# Mutating a nanobody against UTP–glucose-1-phosphate uridylyltransferase

The target, a Pentapetalae UTP–glucose-1-phosphate uridylyltransferase or possibly one domain of it: MINLGSEFEKISDFLSRFRSIPSIIELDSLTVRGDVWFGENITLKGRVSIAAKPGMKLEIPDGVVIENKDISEAVDM

The starting nanobody: QVQLQESGGGLVQAGGSLRLSCTTSGLTLNNYALSWFRQAPGEEREFVGAILWLFGSIDYADSVKGRFTISRDNAKNTFYLQMNSLKTEDTAVYYCAAGDWSRGLKEEDFDYWGQGTQVTVSS

The two are predicted to dock like this:
């Protein structure tokens, strides 16, 4: 199950925020809210929730693996 | 093998509505964009709109924005084009197409095409 916010509604907005297709082979659910920008070679596993704070940009670094986590700041990774 | 099958075309008066369907088979859609294109006689094929199947992001051509809506039914491997407020200039053969969106969304990036369905809008 994948649930993206309005920042991803258009394909052009989606493509600007996803540098490459993340690995989702082991992903059960993904929820994204707010202005989140994904780097290259991202891996998402299990239940993942990523929420940028209102008015803020949250960048997910290249090569990050996120598994069963709720992320709102870089320190949560 | 891979098949895309359009349906729902026909004759309709200007201002009217039609709903096109495109059913896919033989393809795992996770990495695919599904798109509608149209071609009127003597013209080049024109992009109408597309959806990223897994992620649900949707784009429309400016000429149809606000009048046409793309939706999907995951269980049926089917996506739809709801066409409202139809104009005579919407008259065309409508094609559905599938392509790996990581390569691009230009016409040449779409590997699989349906046979097309005729939409005729009379004044």
């Amino acid at each position: 199950m994948i649930n993206l916010g309005s920042e991803f509604e258009k394909i052009s907005d989606f493509l600007s925020r996803f540098r490459s297709i993340p690995s989702i082979i082991e992903l059960d659910s993904l929820t994204v809210r707010g202005d989140v920008w994904f780097g290259e070679n991202i891996t998402l596993k299990g239940r993942v929730s990523i929420a940028a704070k209102p008015g803020m940009k949250l960048e997910i670094p290249d090569g990050v693996v996120i598994e069963n986590k709720d992320i709102s700041e870089a320190v949560d990774m | 093998q891979v098949q895309l099958q359009e349906s729902g075309g026909g004759l309709v008066q200007a201002g009217g509505s039609l709903r096109l369907s495109c059913t896919t088979s033989g393809l795992t859609l996770n990495n695919y964009a599904l798109s509608w294109f149209r071609q009127a006689p003597g013209e080049e094929r024109e992009f109408v709109g597309a959806i990223l199947w897994l992620f649900g992001s949707i784009d429309y051509a400016d000429s149809v924005k606000g009048r046409f809506t793309i939706s999907r039914d995951n269980a049926k491997n089917t996506f739809y084009l709801q066409m409202n407020s139809l104009k005579t200039e919407d008259t065309a053969v409508y094609y559905c197409a599938a392509g790996d969106w990581s390569r691009g969304l230009k016409e040449e990036d779409f590997d699989y095409w349906g046979q097309g369905t005729q939409v005729t809008v009379s004044s």

The site is largely hydrophobic, comprising target Ile2 and Leu4 on strands, Ile11, Phe14 and Leu15 in helices, and Phe8, Glu9, Lys10, Ile21, Pro22 and Ile24 in loops. Numbering is sequential, without an antibody scheme.

All structures and binding effects are computed, with none tested experimentally. Each step mutates the baseline, the best nanobody so far.

## F55A

Is F55A a predicted upgrade or downgrade for binding? A large downgrade. Binder Phe55, in CDR2, rests against target Ile2, Leu4 and Phe14. Alanine gives no reliable pose, probably because a methyl group cannot cover this patch.

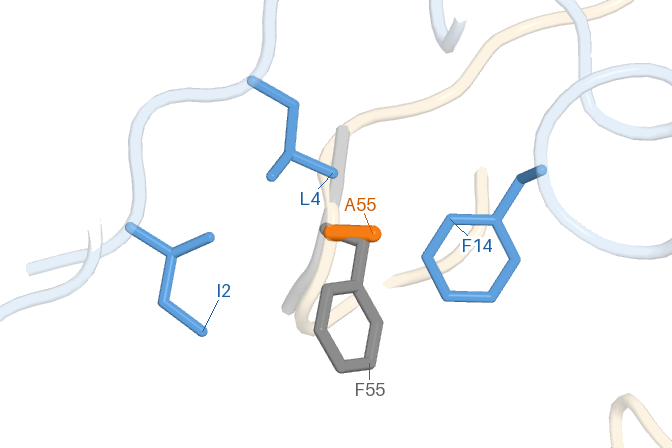
F55A beside target Ile2, Leu4 and Phe14, with the old side chain gray, the new orange and the target blue. Each close-up shows one of several predicted models, with close polar atoms joined by dashes; the text follows the consensus of the predictions, so the two can differ.

## F55L/S57T/S102N

Does F55L/S57T/S102N help or harm predicted binding? It harms it badly. Besides Phe55, it replaces binder Ser57, which hydrogen-bonds to the target's Phe8 backbone and touches Ile11 and Phe14, and CDR3 Ser102, which meets target Ile21. The variant has no dependable placement, and the mutations' effects cannot be separated.

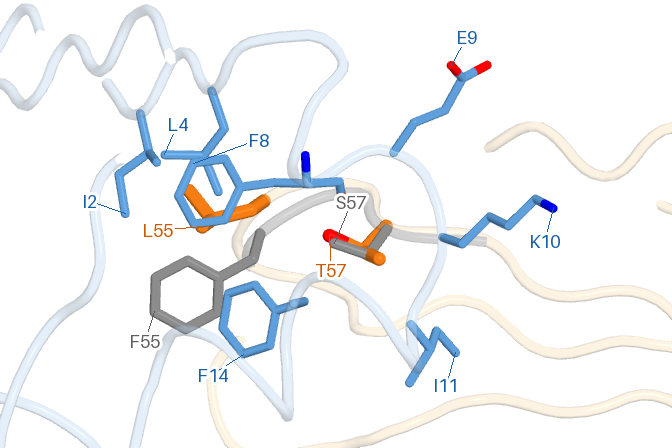
F55L and S57T overlaid on the baseline pose, near target Phe8, Ile11 and Phe14.

## F55Y

Should F55Y be considered a downgrade? No, it is a predicted upgrade and becomes the baseline. Tyrosine keeps the ring against target Ile2, Leu4 and Phe14. Its added hydroxyl shows no hydrogen bond to the target, so the contacts leave the gain unexplained.

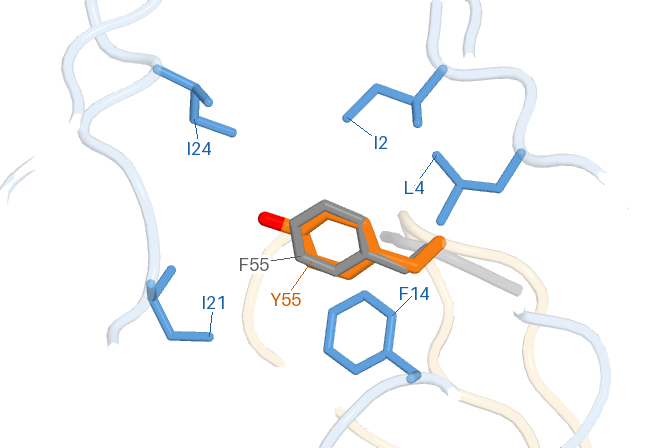
F55Y among target Ile2, Leu4 and Phe14.

## I58T/W101F

Is I58T/W101F expected to bind at least as well as the baseline? Yes, it surpasses it, and both mutations carry forward. Binder Thr58 keeps a backbone-to-backbone hydrogen bond with target Glu9 and adds one with Ile11, while binder Asp59 loses its bond to the Ile11 backbone. In CDR3, Phe101 meets target Phe14, Leu15 and Ile21 as tryptophan does, so a smaller ring seems sufficient. Neither mutation can take sole credit.

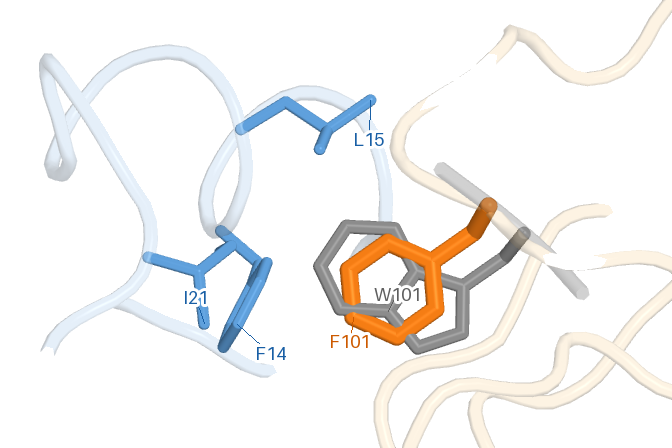
W101F against target Phe14, Leu15 and Ile21.

## L52M/L54W/T58N

Does L52M/L54W/T58N move predicted binding up or down? Far down. Binder Met52 retains leucine's contacts with target Ile11 and Phe14, and Asn58 retains the backbone bonds. Trp54 only grazes target Ile2, where Leu54 packs. The bulky indole may fit poorly, but it is not tested alone.

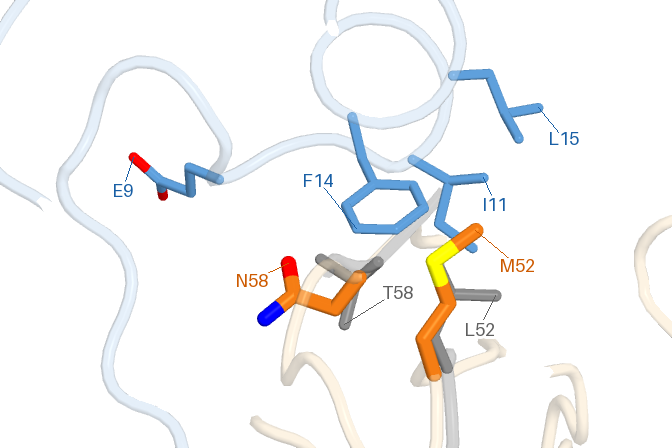
L52M and T58N near target Glu9, Ile11 and Phe14.

## L105M

Does L105M help or harm in the model? Neither, really, and leucine stays. Binder Leu105, in CDR3, leans on target Ile11, whereas methionine merely brushes it. This contact apparently tolerates some loosening.

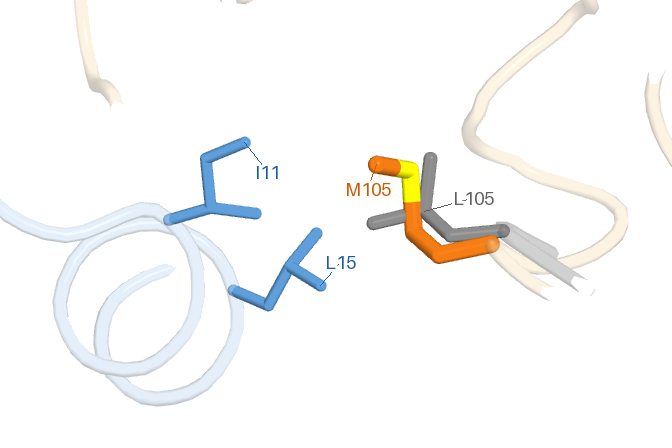
L105M near target Ile11 and Leu15.

## Y55L/S57G

Does Y55L/S57G count as a downgrade? Yes, a large predicted one, with no trustworthy pose. Leucine removes the ring facing target Ile2, Leu4 and Phe14. Glycine removes the serine side chain beside target Phe8 and Ile11 and may loosen CDR2. Either could contribute.

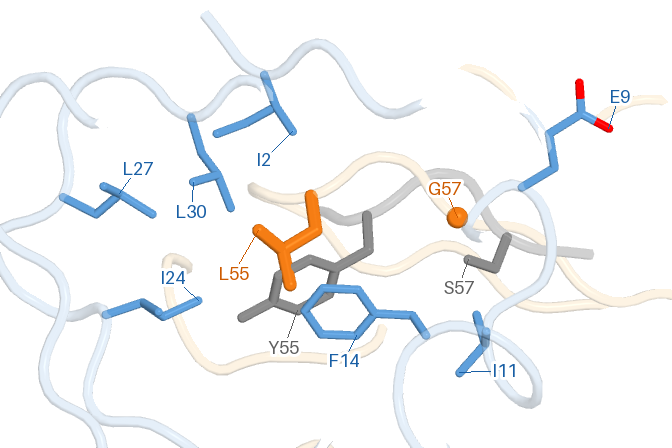
Y55L and S57G near target Ile2, Ile11 and Phe14.

## Y55R

Does Y55R match or beat the baseline's predicted binding? No, it falls far short and finds no convincing placement. A flexible, charged arginine probably suits the nonpolar target residues Ile2, Leu4 and Phe14 much less than a ring does.

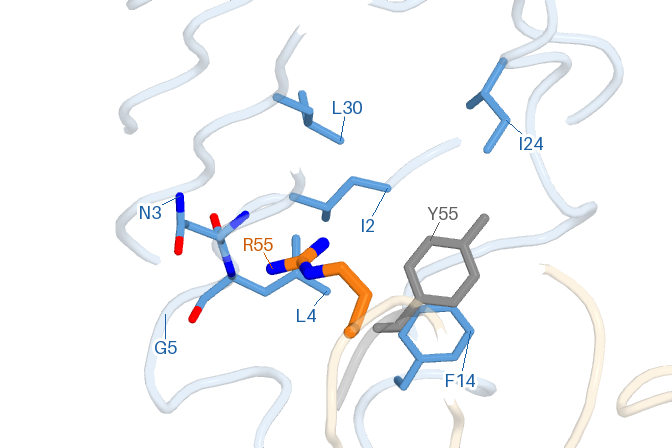
Y55R overlaid on the baseline pose, near target Ile2, Leu4 and Phe14.

## Y55L

Is Y55L alone a modeled upgrade or downgrade? A large downgrade, without a reliable pose. Leucine is hydrophobic, so the patch at target Ile2, Leu4 and Phe14 seems to need a broad, flat shape too. This mutation could by itself account for the earlier losses involving Leu55.

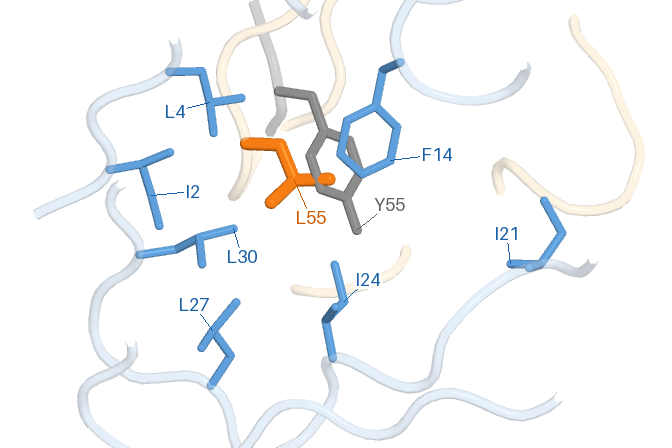
Y55L beside target Ile2, Leu4 and Phe14.

## L52H/Y55F/L105D

Is L52H/Y55F/L105D expected to help or harm binding? It harms it severely, leaving the pose uncertain. Binder Leu52 covers target Ile11 and Phe14, and Leu105 also meets Ile11. Polar histidine and charged aspartate would be costly to bury there. They are likelier causes than Phe55, which supports a pose in the starting design.

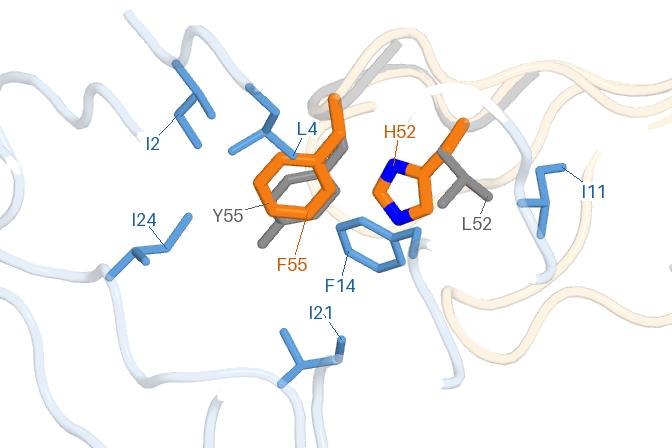
L52H and Y55F overlaid on the baseline pose, near target Ile2, Leu4, Ile11 and Phe14.

## S57L/D59Y

Should we regard S57L/D59Y as a downgrade? Yes, predicted binding drops sharply, and no clear pose emerges. Binder Ser57 and Asp59 both lie against target Ile11. Larger side chains may crowd it, and leucine lacks a hydroxyl to offer the target's Phe8 backbone.

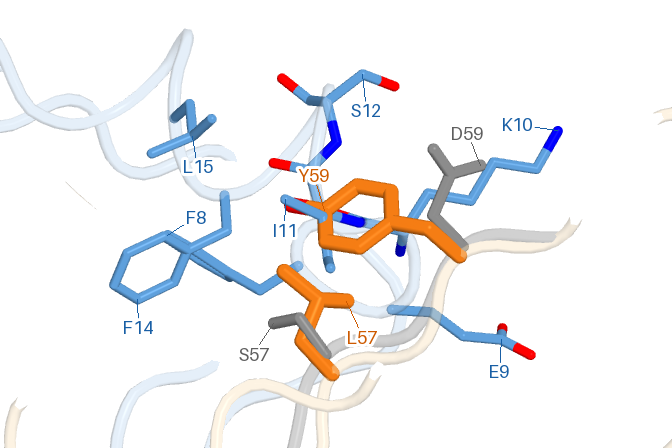
S57L and D59Y overlaid on the baseline pose, near target Phe8, Ile11 and Phe14.

## Y55F

Does Y55F clear the bar set by the baseline? No, its predicted binding falls short. Phenylalanine keeps target Ile2, Leu4 and Phe14 and even reaches Ile21. The contacts do not explain the loss, but the preference for tyrosine agrees with F55Y.

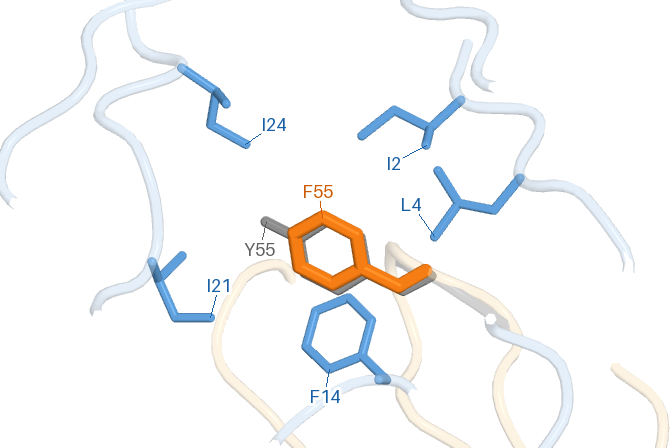
Y55F among target Ile2, Leu4, Phe14 and Ile21.

## T28S/L29S/N30S

For predicted binding, is T28S/L29S/N30S an upgrade or a downgrade? An upgrade, and the new baseline. None of the original CDR1 residues at these positions touches the target steadily. Afterward, binder Ser30 rests on target Ile24, while Ser28 and Ser29 still make no lasting contact. Smaller side chains may let the loop settle closer, though no mutation is isolated.

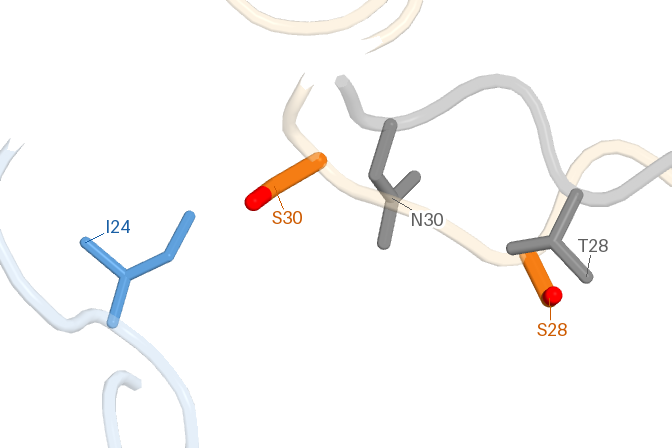
T28S and N30S, with target Ile24.

## Y55V

Does Y55V help or harm modeled binding? It harms it greatly, and the pose becomes unreliable. Short, branched valine probably cannot span target Ile2, Leu4 and Phe14 as the tyrosine ring does.

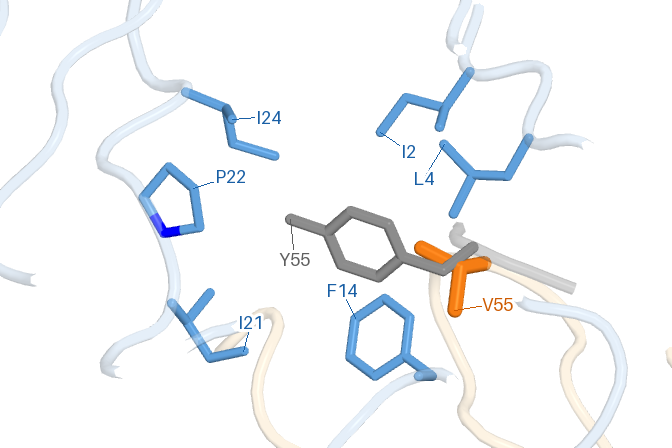
Y55V near target Ile2, Leu4 and Phe14.

## Y55L/S57Y

Is Y55L/S57Y to be considered a downgrade? Yes, a steep one by prediction, with no credible placement. The ring against target Ile2, Leu4 and Phe14 is gone, and a ring replacing serine beside target Phe8 and Ile11 does not compensate. Since Y55L is so damaging alone, we learn little about Tyr57.

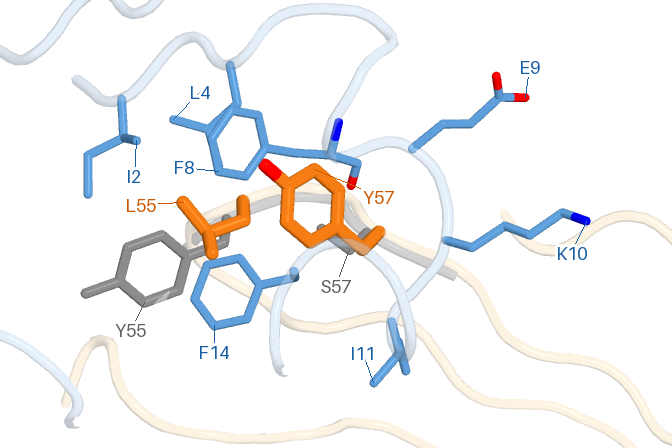
Y55L and S57Y overlaid on the baseline pose, near target Leu4, Phe8, Ile11 and Phe14.

## S57E/L105F

Is S57E/L105F predicted to hold up against the baseline? No, it falls far short and has no dependable pose. Glutamate cannot donate serine's hydrogen bond to the target's Phe8 backbone, and its charge may be unwelcome near target Glu9. Phenylalanine could also crowd target Ile11, where Leu105 sits.

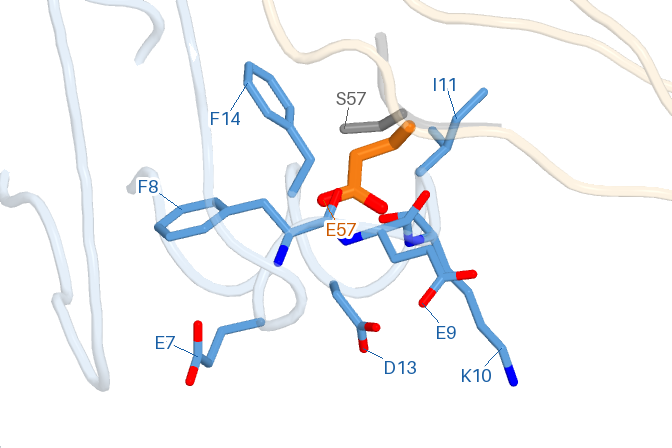
S57E overlaid on the baseline pose, near target Phe8, Glu9 and Ile11.

## Y55F/T58K/F101W

Is Y55F/T58K/F101W an expected upgrade or downgrade? A large downgrade. Yet both rings keep their target partners, Phe55 adds target Ile21, Lys58 keeps the backbone bonds, and binder Asp59 regains its bond to the Ile11 backbone. These contacts do not explain the drop. Y55F probably contributes, and Lys58 might be repelled by target Lys10.

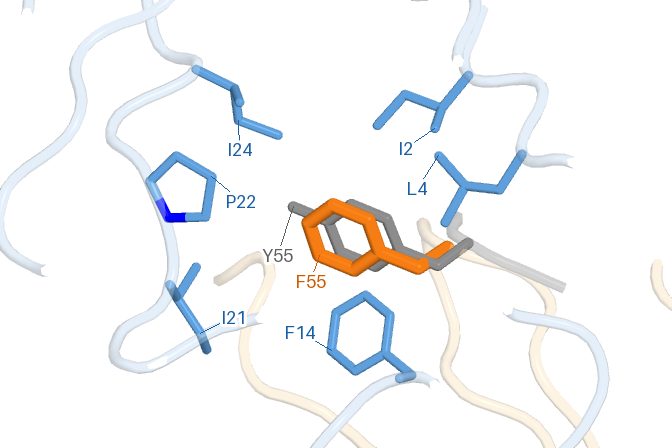
Y55F beside target Ile2, Leu4, Phe14 and Ile21.

## The resulting design

The best design carries T28S/L29S/N30S/F55Y/I58T/W101F. It has a confidently modeled interface and is predicted to bind far better than the starting nanobody.

Its sequence: QVQLQESGGGLVQAGGSLRLSCTTSGLSSSNYALSWFRQAPGEEREFVGAILWLYGSTDYADSVKGRFTISRDNAKNTFYLQMNSLKTEDTAVYYCAAGDFSRGLKEEDFDYWGQGTQVTVSS

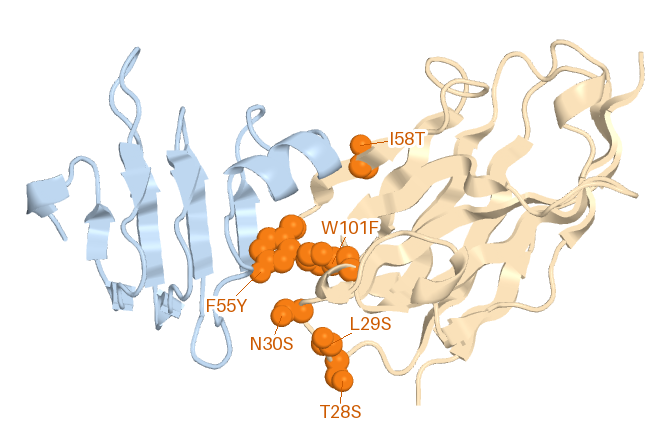
The whole final complex, with the target pale blue, the binder pale orange and the mutated side chains as orange spheres.

## What this target wants

The predictions favor an aromatic ring at binder position 55, against target Ile2, Leu4 and Phe14. Tyrosine does best and phenylalanine next, while alanine, valine, leucine and arginine all lose the pose. Binder Phe101 supplies another ring, against target Phe14, Leu15 and Ile21.

Around target Ile11, the models favor nonpolar side chains: leucine at binder position 52, and leucine or methionine at 105. Alongside them, small, polar Ser57 and Thr58 hydrogen-bond to the target backbone at Phe8, Glu9 and Ile11, with Asp59 resting on Ile11. Serines at binder positions 28 to 30 are favored as a group, with Ser30 meeting target Ile24.

Above all, the predictions argue against removing the ring at 55. They also discourage polar or charged residues at 52 and 105, added bulk at 54, 57 and 59, and lysine at 58, though these cautions come from combined mutations and are less certain.